Researcher: This site mixes exposed aromatic rings, charged side chains and open loop backbone, so a binder must cover greasy patches without stranding polar groups. The target is an S1 RNA-binding domain-containing transcription accessory protein from Lactobacillales, and the binder is a nanobody, numbered sequentially along its chain.

Target: MNIGFETLKDIINALIQPGRDMRDSMSGPLLRKDVLSMEDLQAGMEIKGTVRNVLDFGAFVDIGVKQDGLVHISKLSPKFVKKPNDIVSVGEIVTVWIEQVDLQKGRISLTMIDPGESK

Starting nanobody: QVQLQESGGGLVQAGGSLKLSCTASGLTVRDSNMGWFRQIARKKREFVASINGPRGYINYLDSVKGRFIISRDDAKNTLYLQMNSLKPEDTAVYYCAARPASPWYDPGDSTIYWGQGTQVTVSS

This is the structural model for those sequences.
């Protein structure tokens, strides 16, 4: 068994940064709670976020809502990635796009691959 | 159970061409990050080319760019590598590699699946 949902939830809750101004960063930066919530997230939305944790299956990124999102290792780059730490590091500001939001399980799927980019 | 089966290797004169195939089962090629790697004796496996995800993002090792063409046939669940203008330094065992995509964490998501390899030998 790998990392469970309860462990990931605890990591996400510890990394939320209250008070950031989301409007200064609607192209991707951290957000204020009084502007956006998980219910406001839509697939394709571009957000800047902070890498909070890097694991062998991907990276958790703080996008300024209650829950950090997961960038799976297959979505860290348009290149074939062997190790997530080859692409991202903890504390790095990255651009991500929302892939899916599961409000019931409280989780967010992200990509670092621009969905509008030509290959 | 994921399986990758390479074919198409062999002996070829310098300047010649070969086309490698990799047929997959237990995963969907279109939905995966797919690549070719090669291993020259006693060296680490070296990236050659990849075609990644449904959008089909393509990347090449600089030394093969313009000579090798990666492609896939989604209906046959098969990855290809057309190798043109082959040189003796292209001699290696060529491996098919796959990493399935996932939006969520599941056991095994960090795994790269490998084929058994096919020998390519380019003679002077």
């Amino acid at each position: 068994m790998n990392i469970g949902f309860e462990t990931l939830k605890d990591i996400i809750n510890a990394l939320i940064q209250p008070g950031r101004d989301m409007r200064d960063s609607m192209s991707g930066p951290l957000l204020r709670k009084d502007v956006l919530s998980m219910e406001d997230l839509q697939a394709g939305m571009e957000i800047k976020g902070t890498v909070r944790n890097v694991l062998d299956f991907g990276a958790f990124v703080d996008i300024g809502v209650k829950q950090d999102g997961l960038v799976h290792i297959s979505k860290l780059s348009p290149k074939f990635v062997k190790k997530p730490n080859d692409i991202v590091s903890v504390g790095e500001i990255v651009t991500v796009w929302i892939e899916q939001v599961d409000l019931q399980k409280g989780r967010i799927s992200l990509t670092m691959i621009d969905p509008g980019e030509s290959k | 159970q994921v399986q990758l089966q390479e074919s198409g290797g062999g002996l070829v004169q310098a300047g010649g061409s070969l086309k490698l195939s990799c047929t997959a089962s237990g995963l969907t090629v279109r939905d995966s990050n797919m690549g070719w790697f090669r291993q020259i004796a006693r060296k680490k496996r070296e990236f050659v080319a990849s075609i990644n995800g449904p959008r089909g993002y393509i990347n090449y090792l600089d030394s093969v760019k313009g000579r090798f063409i990666i492609s896939r046939d989604d209906a046959k669940n098969t990855l290809y590598l057309q190798m043109n203008s082959l040189k003796p330094e292209d001699t290696a065992v060529y491996y098919c590699a796959a990493r399935p995509a996932s939006p969520w964490y599941d056991p095994g998501d960090s795994t790269i699946y490998w084929g058994q390899g096919t020998q390519v030998t380019v003679s002077s």

Modeller: Every structure and binding verdict here comes from computation, not experiment.

Researcher: Does A101I, in CDR3, make a tighter or looser binder?

Modeller: Looser, by prediction. Ala101 only grazes the target's His72, Ser74 and Lys75. With the bulkier isoleucine, no reliable pose emerges to show why. The starting design remains the parent, our best so far.

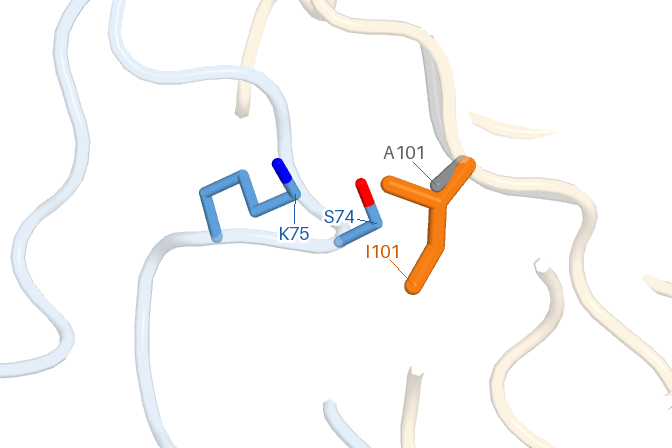
A101I overlaid on the parent's pose near target Ser74 and Lys75, with the old side chain gray, the new one orange and target residues blue. Throughout, dashed lines are the polar contacts of just the one model drawn; some don't hold up in repeat predictions, and the text doesn't count them.

Researcher: Is Y57N/G108K expected to enhance or reduce affinity?

Modeller: To reduce it sharply. Tyr57 in CDR2 lies against the target's Pro78, Ile113 and Lys119, while Gly108 in CDR3 has no stable partner. Losing the ring may cost that packing, but the variant has no dependable pose, and either mutation could be responsible.

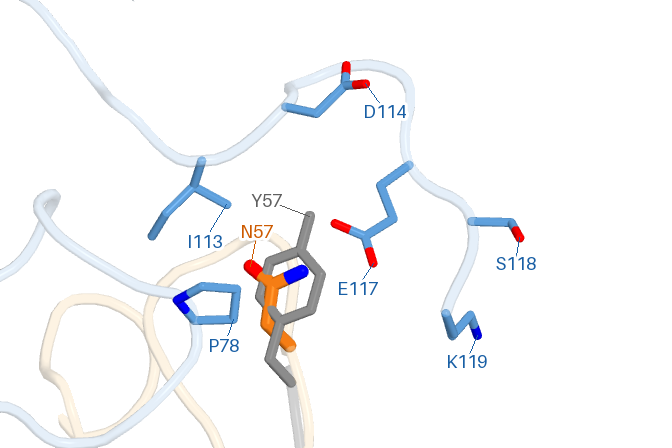
Y57N beside target Pro78, Ile113 and Lys119.

Researcher: Weaker or stronger with Y57F/N59L?

Modeller: Much weaker, as modelled, and again without a trustworthy pose. Phenylalanine keeps the ring but drops the hydroxyl, and leucine replaces a CDR2 amide resting on target Lys79. Either polar group might matter.

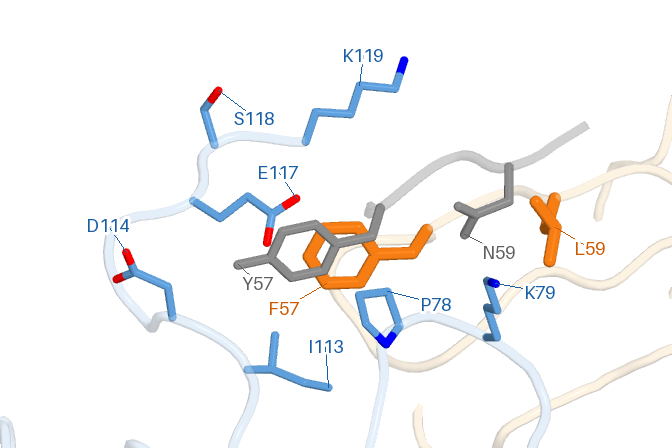
Y57F/N59L near target Pro78, Lys79 and Ile113.

Researcher: Would N52T/A101I help or hurt?

Modeller: It is predicted to help, and becomes the parent. Asn52 in CDR2 hydrogen-bonds to the target backbone at Pro78 and Lys79 and touches Phe80. Threonine keeps the Pro78 bond and packs against that proline, while Ile101 settles on target Ser74. The binder also gains hydrogen bonds from Ser102's backbone to Ser74 and from Asp109 to His72. Since A101I alone fares worse, its effect seems to depend on Thr52.

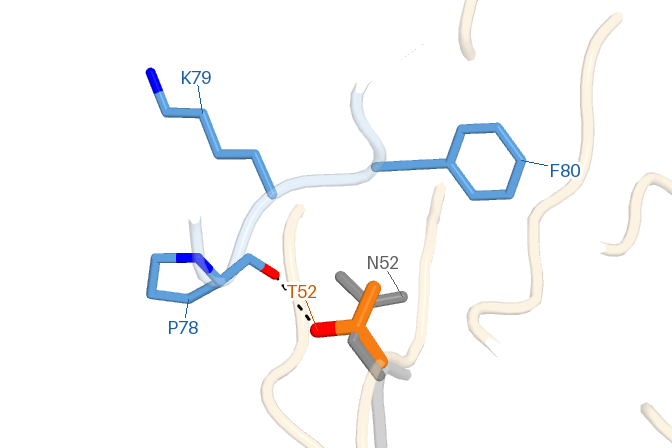
N52T beside target Pro78, Lys79 and Phe80.

Researcher: True or false: M34L/S102Q would outperform that parent.

Modeller: False, it is predicted to underperform. Position 34 in CDR1 hardly reaches target Phe80 either way. At 102 in CDR3, glutamine still packs on target His72, but one backbone hydrogen bond moves from His72 to Lys75. The binder's Asn59 and Arg99 lose bonds to the target backbone, so the longer side chain may shift the fit.

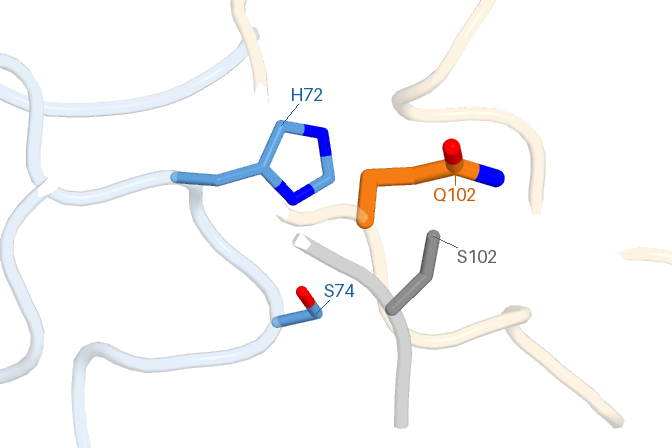
S102Q beside target His72 and Ser74.

Researcher: Is G56E/A98G tighter or looser?

Modeller: Looser, in the prediction. Gly56 in CDR2 brushes target Lys119, and Ala98 in CDR3 brushes Phe80. Neither replacement holds a contact, so the glutamate finds no salt bridge. The binder's Thr52 and Asn59 also lose contacts with Pro78, perhaps because moving glycines alters the loops' shapes.

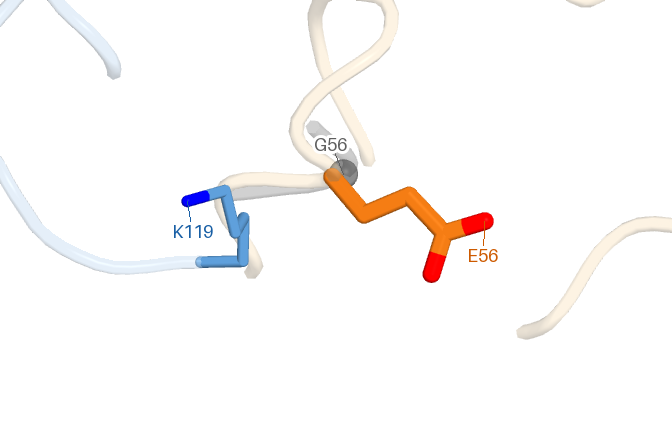
G56E near target Lys119.

Researcher: What is expected of S50P/Y105F?

Modeller: A large predicted drop in affinity. Ser50 in CDR2 packs on target Phe80, and Tyr105 in CDR3 on target Phe57. No credible pose remains. Proline removes a backbone NH and could distort the strand leading into CDR2, though the lost tyrosine hydroxyl cannot be excluded.

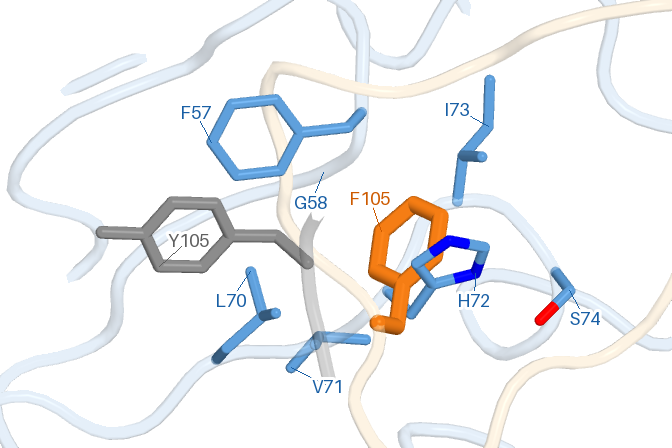
Y105F overlaid on the parent's pose near target Phe57, Leu70 and His72.

Researcher: Weaker or stronger with Y105L/I112P?

Modeller: Neither, by prediction, so the parent stays. Leu105 keeps the contact with target Phe57 and adds Leu70. At 112 in CDR3, proline keeps isoleucine's contact with target Phe80 but loses Lys82. Gains and losses may cancel, and position 105 apparently can do without a ring.

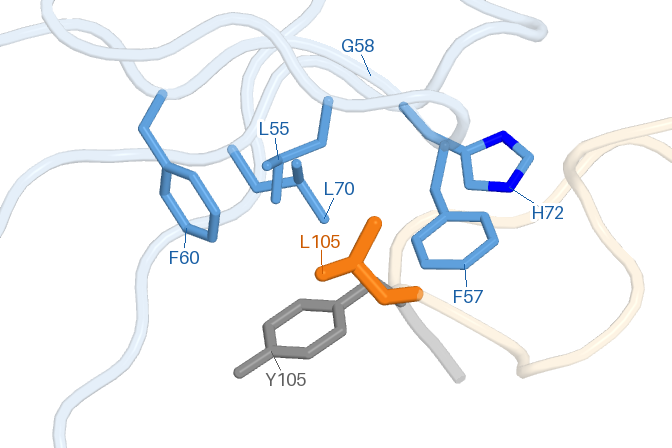
Y105L beside target Phe57, Phe60 and Leu70.

Researcher: Would T52M/W104Y help or hurt?

Modeller: The prediction is that it hurts. Methionine spreads over target Pro78, Lys79 and Phe80 but cannot make threonine's hydrogen bond. Trp104 in CDR3 covers target Gln100, Asp102, Arg107, Ile108 and Ser109, whereas tyrosine reaches only Gln100. The binder's Pro103 also loses its backbone bond to Ser109. Either mutation could explain the decline.

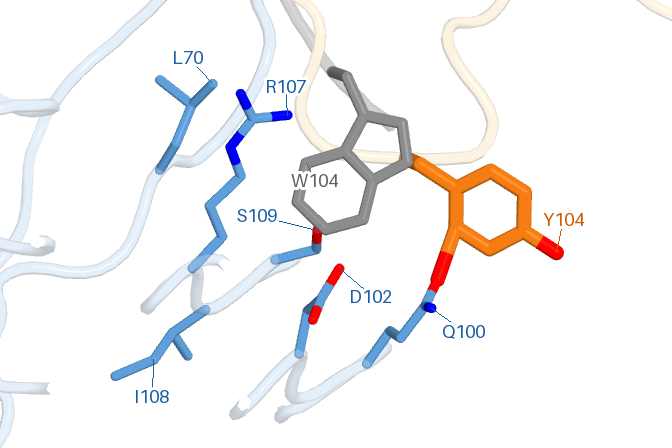
W104Y near target Gln100, Arg107 and Ser109.

Researcher: True or false: S102A would beat the parent.

Modeller: False, they are predicted to roughly tie, and serine stays. Alanine still packs on target His72 and bonds to Ser74, with its other hydrogen bond moving from His72 to Lys75. These bonds use the binder's backbone, which probably makes the hydroxyl dispensable.

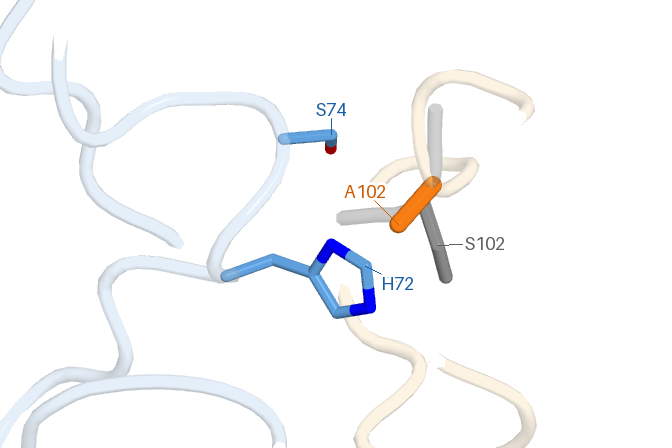
S102A beside target His72 and Ser74.

Researcher: Tighter or looser with P103D?

Modeller: Tighter, as computed, and it is carried forward. Pro103 in CDR3 offers just a backbone hydrogen bond to target Ser109. Aspartate keeps that and adds a salt bridge to target Lys75 and a hydrogen bond to Gln100. These plausibly outweigh the nearby like charge of target Glu99.

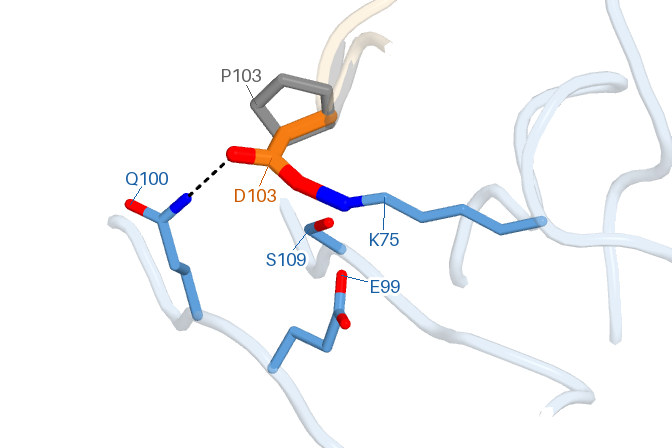
P103D among target Lys75, Glu99, Gln100 and Ser109.

Researcher: Should Y57L/S110K enhance or reduce affinity?

Modeller: A steep reduction is expected, with no convincing pose. In this parent, Tyr57 both packs and hydrogen-bonds to the backbone of target Glu117, a bond leucine cannot supply. Lysine also brings bulk and charge where Ser110 in CDR3 meets target Phe57. Their effects cannot be separated.

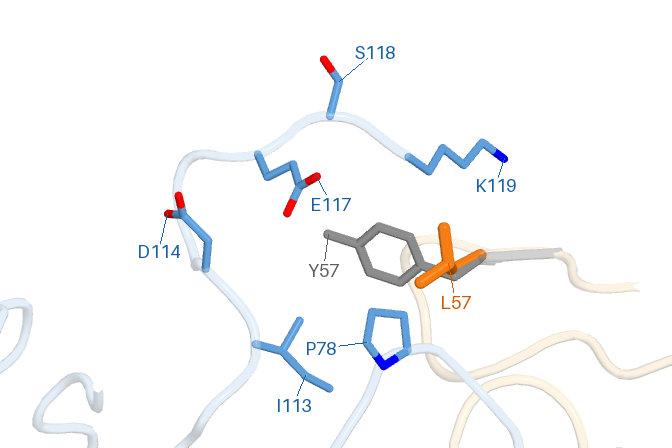
Y57L overlaid on the parent's pose near target Pro78, Ile113 and Glu117.

Researcher: Weaker or stronger with W104E/D109T?

Modeller: Much stronger, by prediction, making this the new parent. Glu104 gives up tryptophan's packing on target Gln100, Arg107 and Ser109, and only skims Phe57, Leu70 and His72. Thr109 in CDR3 still packs on His72, with a side-chain hydrogen bond replacing aspartate's backbone one. The binder's Tyr105 now reaches target Phe60 and Leu70, and Asp103 trades its Gln100 bond for a side-chain bond to target Ser109. Removing the bulky ring may let the loop settle, but neither mutation can be credited alone.

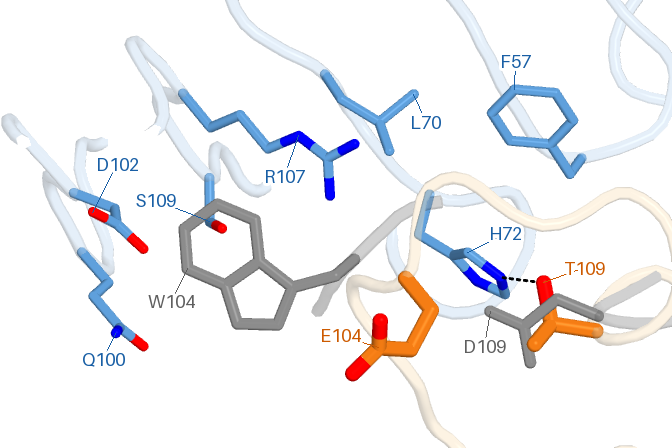
W104E/D109T near target Phe57, Leu70, His72 and Arg107.

Researcher: Would S102K help or hurt?

Modeller: It is expected to hurt. Lysine packs on target His72 and makes the same backbone bonds as alanine, while the binder's Asp103 loses its hydrogen bond to target Ser109. With glutamine also in a weaker candidate, length may be the problem, and positive charge near target Lys75 could add to it.

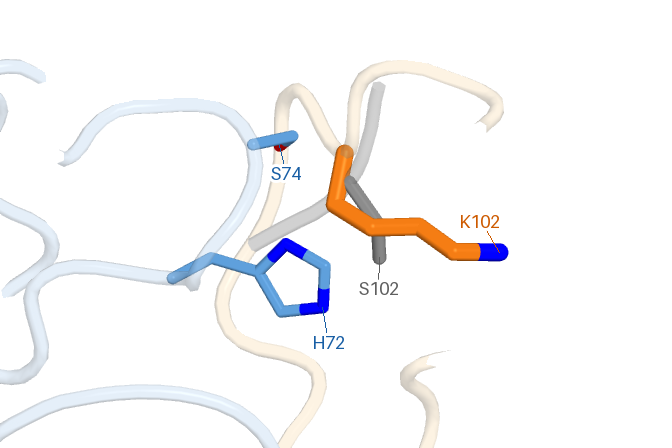
S102K beside target His72 and Ser74.

Researcher: True or false: T52L/D103S would outperform the parent.

Modeller: False, it is predicted to fall short. Leucine, like methionine, covers target Pro78, Lys79 and Phe80 but forfeits the hydrogen bond. Ser103 loses aspartate's bond and packing with target Ser109 and makes only glancing contacts. Both losses could contribute.

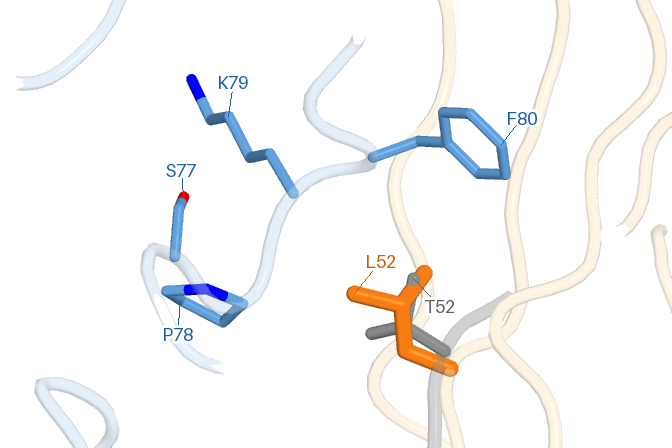
T52L beside target Pro78, Lys79 and Phe80.

Researcher: Which design comes out best overall?

Modeller: The one carrying N52T/A101I/P103D/W104E/D109T, predicted to bind far better than the start.

Final nanobody: QVQLQESGGGLVQAGGSLKLSCTASGLTVRDSNMGWFRQIARKKREFVASITGPRGYINYLDSVKGRFIISRDDAKNTLYLQMNSLKPEDTAVYYCAARPISDEYDPGTSTIYWGQGTQVTVSS

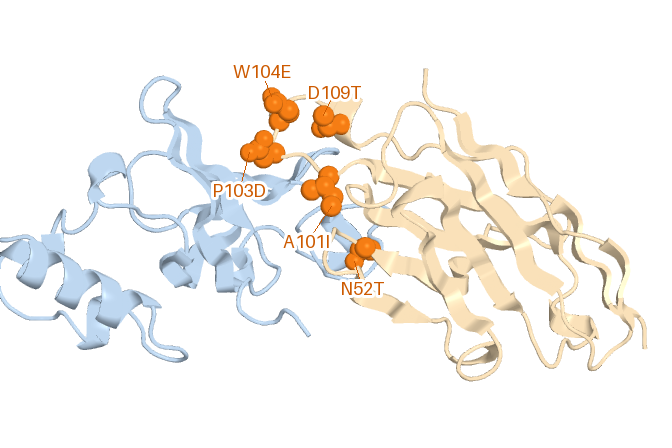
The final complex, with the target pale blue, the binder pale orange and side chains that differ from the start as orange spheres.

Researcher: What does this target want from a binder?

Modeller: The predictions favor enclosing target Phe80 with the binder's Asn33, Phe37, Ser50, Ala97 and Ile112, and hydrogen-bonding to exposed target backbone through Asn33, Thr52, Arg55, Tyr57, Asn59 and Arg99. Position 52 seems to suit a compact polar side chain that also packs on target Pro78. Tyrosine looks safest at 57, although every replacement comes paired with another mutation.

In CDR3, they favor Ile101 alongside Thr52, a small residue at 102, and aspartate at 103, which bonds to target Ser109 in the final model, where the Lys75 salt bridge no longer appears. Glu104 and Thr109 are favored as a pair, with threonine on target His72 and hydrophobic Tyr105 on Phe60 and Leu70.

They argue against long side chains at 102 and, less firmly, greasy ones at 52, proline at 50 and lysine at 108 or 110. Covering more surface does not by itself improve predicted binding here.